# Designing a minibinder against the protease subunit HslV

This site on HslV, a subunit of an ATP-dependent protease, poses a mixed chemical problem. An exposed strand edge and patches of hydrophobic surface lie among acidic side chains, so a binder has to cover the greasy parts while leaving the carboxylates either solvated or paired.

The target sequence is: MTTICSVKYNGQTAIAGDGQVTLGKSIIAKTTAKKIRRIYHDQVVIGFAGGVADAVSLQEMLEGKLESYSGDLRRAAVEMAQSWRKDQTLQKLEAMVIAFNDQDLLLISGNGEVLEPDESVVAIGSGGYYAQAAAVGMLRHASGMTASEIAKEAVNIAADIDVFTDHEIVTDEIEEK

The starting design, a 63-residue minibinder, is: RRPNPARFVLEVYDAATGEQVNEPFDRRGYVPFARLPYRYIHRDARGELRTQRARVIVWWYLD

Folding the sequences together gives this model.
Amino acid sequence: MTTICSVKYNGQTAIAGDGQVTLGKSIIAKTTAKKIRRIYHDQVVIGFAGGVADAVSLQEMLEGKLESYSGDLRRAAVEMAQSWRKDQTLQKLEAMVIAFNDQDLLLISGNGEVLEPDESVVAIGSGGYYAQAAAVGMLRHASGMTASEIAKEAVNIAADIDVFTDHEIVTDEIEEK
Amino acid sequence: RRPNPARFVLEVYDAATGEQVNEPFDRRGYVPFARLPYRYIHRDARGELRTQRARVIVWWYLD
Repeated sequence: MTTICSVKYNGQTAIAGDGQVTLGKSIIAKTTAKKIRRIYHDQVVIGFAGGVADAVSLQEMLEGKLESYSGDLRRAAVEMAQSWRKDQTLQKLEAMVIAFNDQDLLLISGNGEVLEPDESVVAIGSGGYYAQAAAVGMLRHASGMTASEIAKEAVNIAADIDVFTDHEIVTDEIEEK
Repeated sequence: RRPNPARFVLEVYDAATGEQVNEPFDRRGYVPFARLPYRYIHRDARGELRTQRARVIVWWYLD
């Protein structure tokens, strides 16, 4: 299981996620353990929750659409969702992808839905709703925190509650234009 | 029995019209879990992107 939280706040969009196996037998970790990745010339950050094979398929489709639409993330996500709904062999149910660049923060589901948050927080995975509540609370009231700090603390809070979320937190961020 | 966060479905409704935006699903074995304060993005008949207010309900399967 996993928890991933993304926050758009004060000129930055950031993401935080748990479950990073940093070591011991890390020889294998390079292949499938990464929940947070950069794609499309390092201009788009994605975070996955769900089945690994479904997540890889979603990443490949999104990269293809980003190339076709010159990095326009909103268009790429919508066109991916349309292609997904048409392809009966890709009717997968149970992956969610957070995707952001310097302009947009989106949630894409394996059923082809493309969603945008009202309050600039997207969280997914087993502890996602704990992280979302914590992040919204911080956005509304905290001062002096960056989006990256809010996202990280939201996942820390989720890790204190959800038995499937650990405190090994990885982050990434993009400055907004 | 516990909700299984790996087995979930989203129901997405347009907030203004109340119409369901995505395909209905068989709710047997699922429970409603959360509402998400999101908007949905879609391509209209003219190919333009539109973003509209949604009512999003998360359903989890009980294992």

All structures and outcomes here are computed, so they are plausible predictions that no experiment has checked. Each round mutates the binder and compares it with the running best, which changes only when a variant surpasses it.

1. Valine in place of Leu36, with isoleucine in place of Tyr40, is predicted to weaken binding. Position 36, in the second strand, still meets the target's Tyr129, and Ile40, in the third, sits closer against its Leu115. These contacts do not explain the loss.

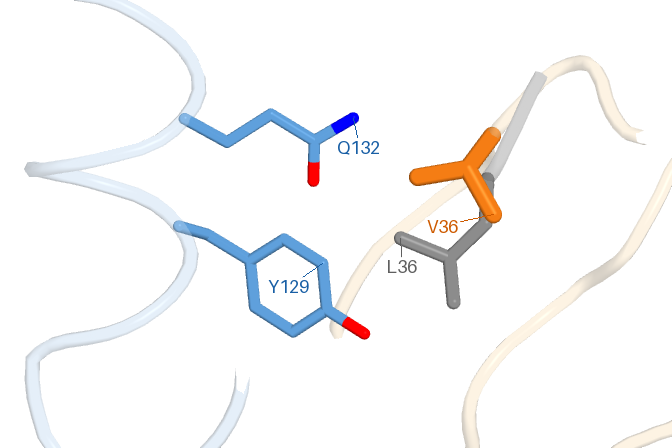
Valine (orange) in place of Leu36 (gray), with the target's Tyr129 and Gln132 (blue). These views use one predicted model apiece and draw its polar contacts as dashes; some don't hold up in repeat predictions, and the text doesn't count them.

2. With aspartate in place of Ala6 and arginine in place of Val9, predicted affinity increases. Asp6, in a loop, lies against the target's Met1. In the first strand, Val9 only grazes the target's Asn111, whereas Arg9 reaches Lys92 and forms a salt bridge with Glu94. Either mutation could contribute, and both are carried forward.

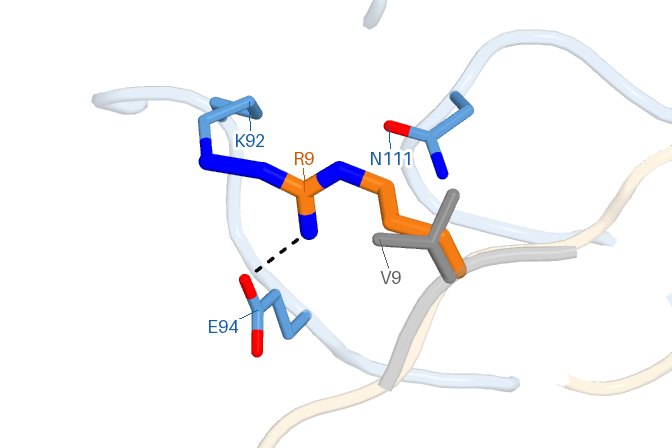
Arginine in place of Val9, with the target's Lys92, Glu94 and Asn111.

3. The variant with isoleucine in place of Tyr40 and alanine in place of Glu48 is inferior by the score. Ile40 again meets the target's Leu115, while position 48 stays at the fringe of its Arg75. Ile40 is shared with round 1, which makes it the suspect, though it is never tested alone.

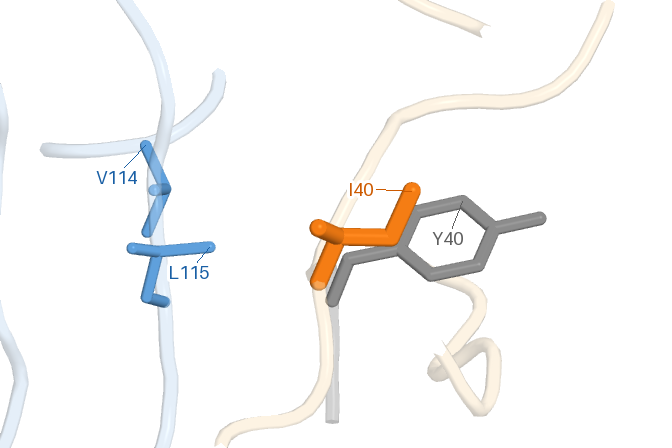
Isoleucine in place of Tyr40, with the target's Val114 and Leu115.

4. Alanine in place of Phe8, with lysine in place of Tyr61, is predicted to strengthen binding. Ala8 keeps contact with the target's Met96 and pairs backbone to backbone with Glu94, which Lys61 just brushes. The binder's Tyr38 gains contact with Val122 and hydrogen bonds to Gln132 and the Ala123 backbone. Removing the phenyl ring may let the binder settle closer, but the mutations are not separated. Both join the running best.

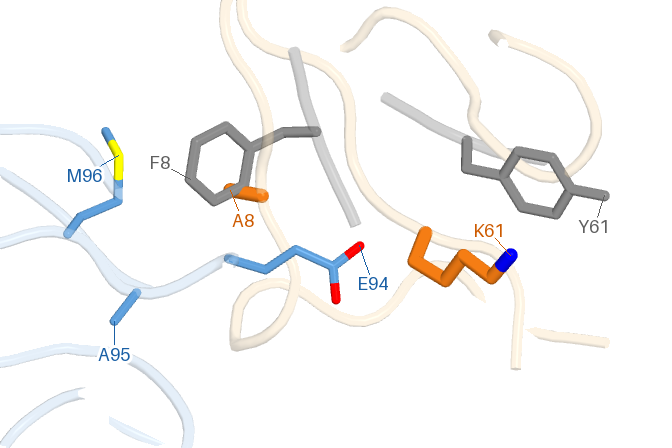
Alanine in place of Phe8 and lysine in place of Tyr61, with the target's Glu94, Ala95 and Met96.

5. With glutamate in place of Tyr38 and alanine in place of Arg43, predicted binding is greatly reduced. Tyr38, in the third strand, nestles among the target's Leu107, Leu115, Glu116, Pro117 and Val122; glutamate retains only Leu115 and brings charge to a largely nonpolar pocket. Ala43 gives up a salt bridge to the target's Glu79, so both losses may count.

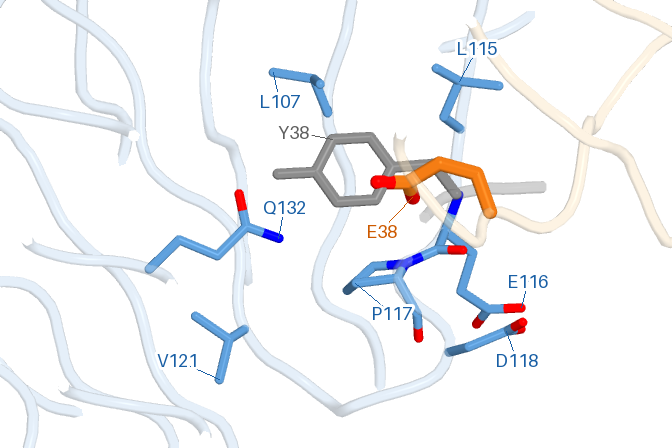
Glutamate in place of Tyr38, with the target's Leu107, Leu115, Pro117 and Gln132.

6. Predicted affinity decreases with tryptophan in place of Arg9 and valine in place of Ala34. The indole still touches the target's Glu94 and Asn111 but lacks arginine's charge and its hydrogen bond to Asn111, and neighbouring Ala8 loses its backbone pairing. Val34 keeps contact with the target's Tyr129, so position 9 seems the likelier cause.

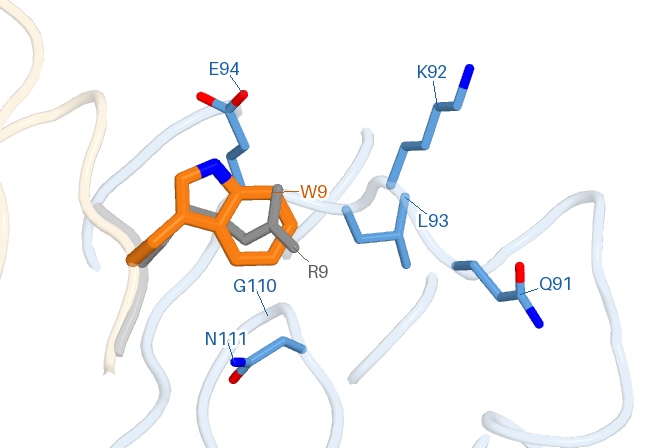
Tryptophan in place of Arg9, with the target's Lys92, Glu94 and Asn111.

7. Tryptophan in place of both Pro5 and Tyr40 is predicted to weaken binding. Pro5 fits against the target's Met1, Gly125 and Ser126, whereas Trp5 keeps only Ser126. Trp40 meets the target's Leu115, but Tyr38 loses the contacts gained in round 4, suggesting that the added bulk shifts the binder.

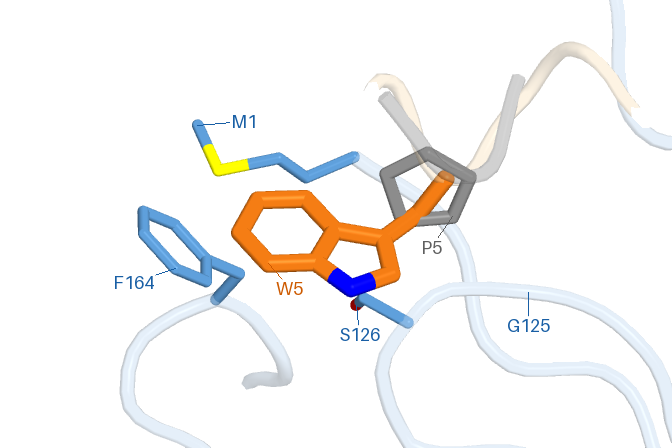
Tryptophan in place of Pro5, with the target's Met1, Gly125 and Ser126.

8. With glutamate in place of Arg9 and phenylalanine in place of Glu23, predicted binding is reduced. Loop position 23 has no lasting contact in either form. Glu9 loses touch with the target's Glu94, plausibly through charge repulsion, and the binder's Ala8 and Tyr30 lose their hydrogen bonds to that residue.

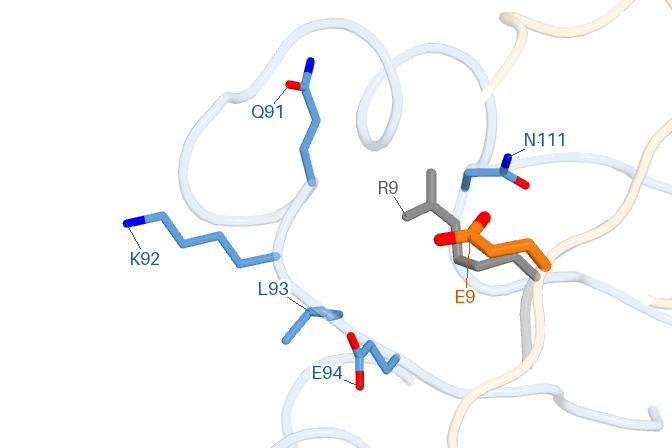
Glutamate in place of Arg9, with the target's Lys92, Glu94 and Asn111.

9. Glutamine in place of Glu23 leaves predicted binding essentially unchanged. The amide only skims the target's Gln91, so removing this peripheral charge appears to matter little. Glu23 stays.

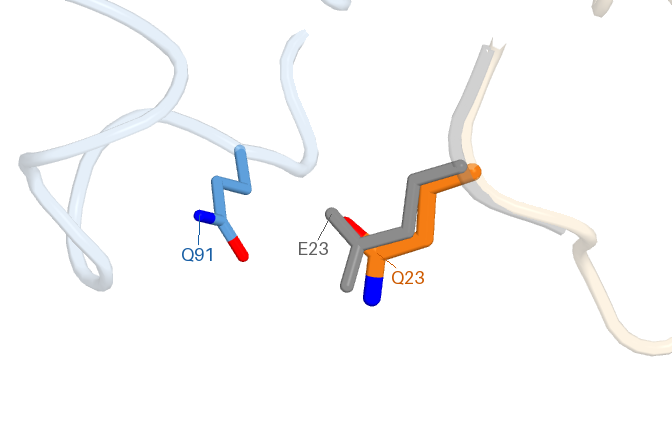
Glutamine in place of Glu23, with the target's Gln91.

10. The design with asparagine in place of Pro5 and isoleucine in place of Tyr38 is far inferior by the score. Asn5 finds a hydrogen bond to the target's Gly125 backbone but leaves its Met1 and Ser126. Ile38, though hydrophobic, misses the target's Leu107 and Val122 and has no hydroxyl for Gln132. Together with round 5, this points to Tyr38 as an anchor, although neither round isolates it.

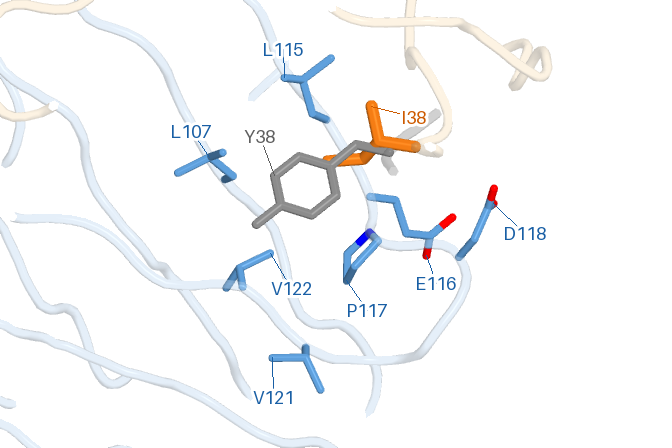
Isoleucine in place of Tyr38, with the target's Leu107, Leu115, Pro117 and Val122.

11. Predicted affinity decreases with alanine back in place of Asp6. Contact with the target's Gly50 becomes marginal, and the binder's Ala8 loses its pairing with Glu94. This lone reversion shows that Asp6 contributes, perhaps by positioning the loop that leads into the first strand.

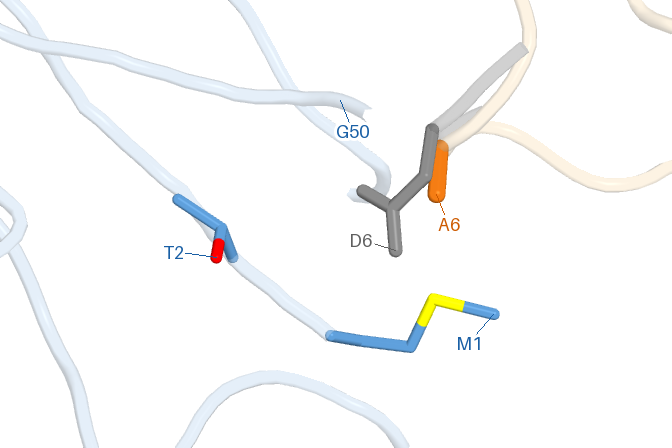
Alanine in place of Asp6, with the target's Met1, Thr2 and Gly50.

12. Arginine in place of Asn22, with tyrosine back in place of Lys61, is predicted to weaken binding. Loop residue 22 trades a hydrogen bond to the target's Glu113 for a salt bridge, but also approaches its Arg85, where repulsion may cancel the benefit. Tyr61 makes no stable contact, and its share of the loss is unresolved.

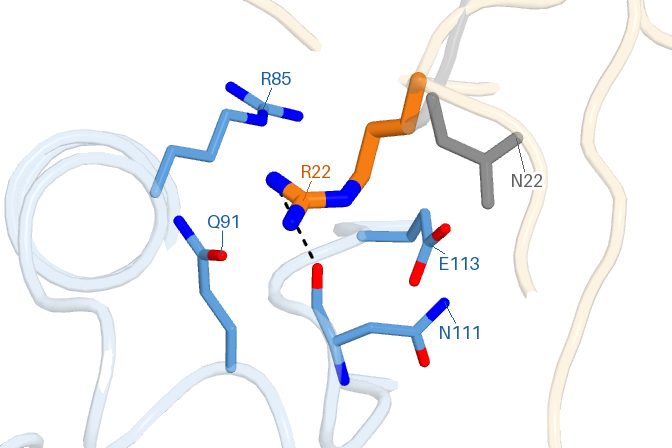
Arginine in place of Asn22, with the target's Arg85, Asn111 and Glu113.

13. With aspartate in place of Arg9, predicted binding is reduced. Asp9 still hydrogen bonds to the target's Asn111 but leaves Glu94, and Ala8 and Tyr30 lose their bonds to that glutamate, as in round 8. The long, positive arginine probably suits this acidic neighbour better.

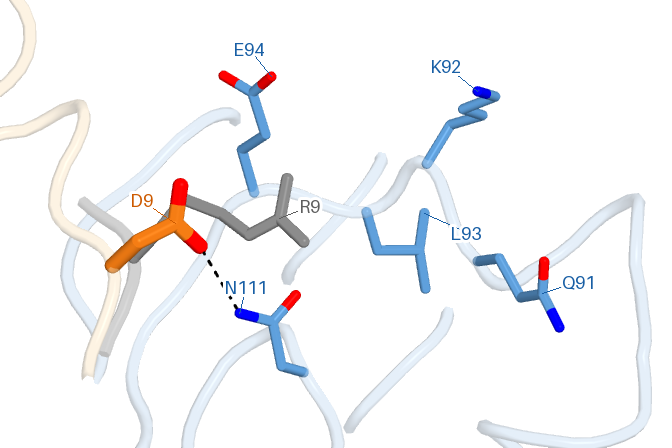
Aspartate in place of Arg9, with the target's Lys92, Glu94 and Asn111.

14. Arginine in place of Leu10 is inferior by the score. This first-strand leucine rests against the target's Met96 and Glu113. Arginine keeps Met96 and forms a salt bridge with Glu113, yet the binder's Tyr38 loses Val122, Ala123 and Gln132. The new ion pair seems to come at the expense of the fit elsewhere.

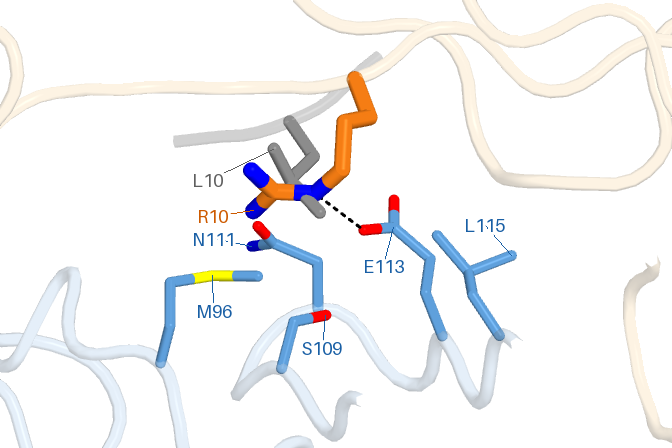
Arginine in place of Leu10, with the target's Met96, Glu113 and Leu115.

15. With valine in place of Phe33, predicted binding is improved. Both side chains touch the target's Tyr129, and Tyr38 even loses its bond to Ala123, so the contacts offer no explanation. Valine's preference for strand geometry may help here in the second strand. Val33 enters the running best.

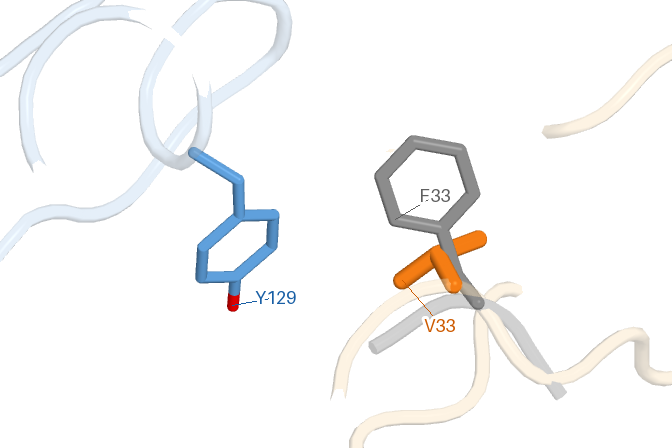
Valine in place of Phe33, with the target's Tyr129.

16. Glutamine in place of Arg7, with leucine in place of Arg53, leaves predicted affinity about level. Salt bridges to the target's Glu94 and Asp118 disappear, while the binder's Leu36 and Pro37 gain contacts. The bridges may be worth little, or their loss may be offset. Both arginines stay.

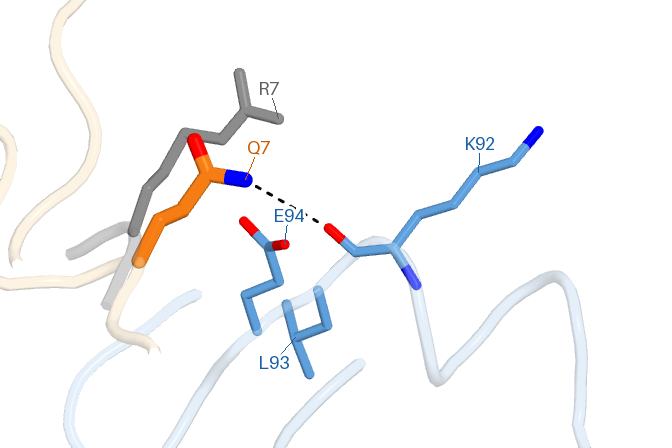
Glutamine in place of Arg7, with the target's Lys92, Leu93 and Glu94.

17. Predicted affinity decreases sharply with aspartate in place of Ala8 and valine in place of Trp60. Asp8 sets a carboxylate beside the target's nonpolar Met96 and loses the backbone pairing with Glu94. In the fourth strand, Trp60 covers the target's Ser126 and Tyr129, which valine no longer reaches. Either change could be costly.

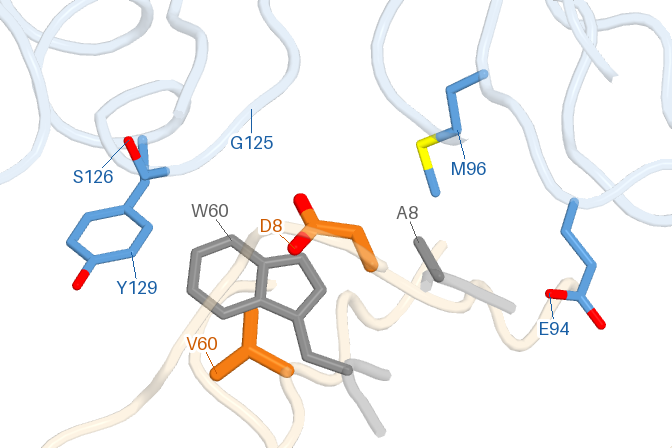
Aspartate in place of Ala8 and valine in place of Trp60, with the target's Glu94, Met96, Ser126 and Tyr129.

18. With glutamine in place of Arg7 on its own, predicted binding is about unchanged. The salt bridge to the target's Glu94 goes and nothing replaces it, so it appears dispensable, as solvent-exposed ion pairs often are. The running best keeps Arg7.

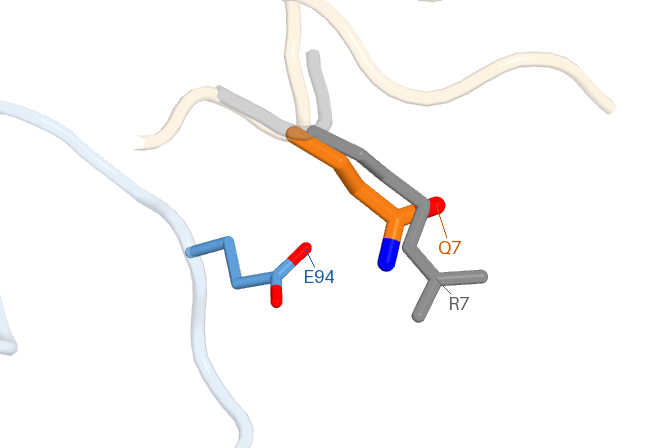
Glutamine in place of Arg7, with the target's Glu94.

19. Histidine in place of Asn22, with tyrosine in place of Leu36, is predicted to weaken binding. His22 touches the target's Arg85 and Glu113 without asparagine's hydrogen bond. Tyr36 meets the target's Gln132 instead of Tyr129, which also loses contact with the binder's Val58. The missing bond and the less covered ring are both plausible causes.

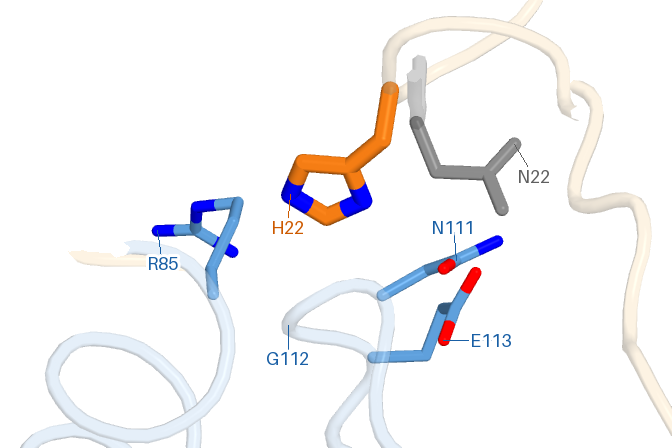
Histidine in place of Asn22, with the target's Arg85, Asn111 and Glu113.

The best design overall comes from round 15 and carries Asp6, Ala8, Arg9, Val33 and Lys61. It is far superior to the start by the score, and its interface is predicted with confidence.

Its sequence is: RRPNPDRARLEVYDAATGEQVNEPFDRRGYVPVARLPYRYIHRDARGELRTQRARVIVWWKLD

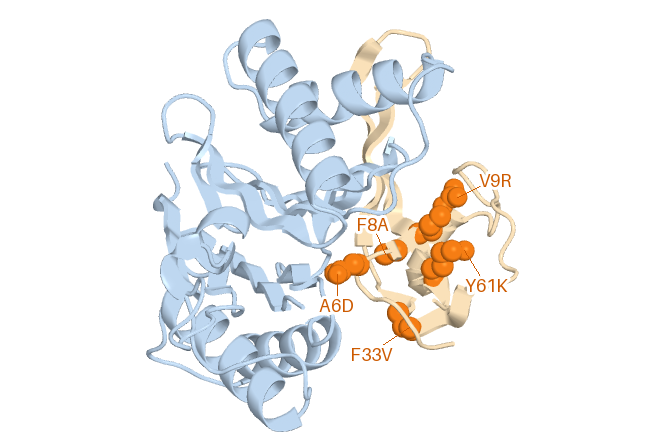
The final complex, with the target pale blue, the binder pale orange and the side chains that differ from the start as orange spheres.

The predictions favor a binder whose residues 37, 39 and 41 pair their backbones with the target's edge from Val114 to Asp118. Tyrosine at 38 appears central, with its ring in the pocket beside Leu107 and a hydrogen bond to Gln132. The binder's Val33, Ala34, Leu36, Val58 and Trp60 give the target's Tyr129 a nonpolar cover. Its Ile41 and Leu49, never varied here, lie against the helix bearing Val78, and Arg43 pairs with Glu79.

Near the target's Glu94 and Met96, the favored pattern is aspartate at 6, a small nonpolar residue at 8, arginine at 9 and leucine at 10, with asparagine at 22 bonding to Glu113. Positions 7 and 23 tolerate glutamine. The predictions argue against acid at 9 and, from paired mutations only, against acid at 8 or replacing Pro5, Tyr38, Tyr40 or Trp60. They also discourage adding salt bridges that disturb the backbone pairing or the seating of Tyr38.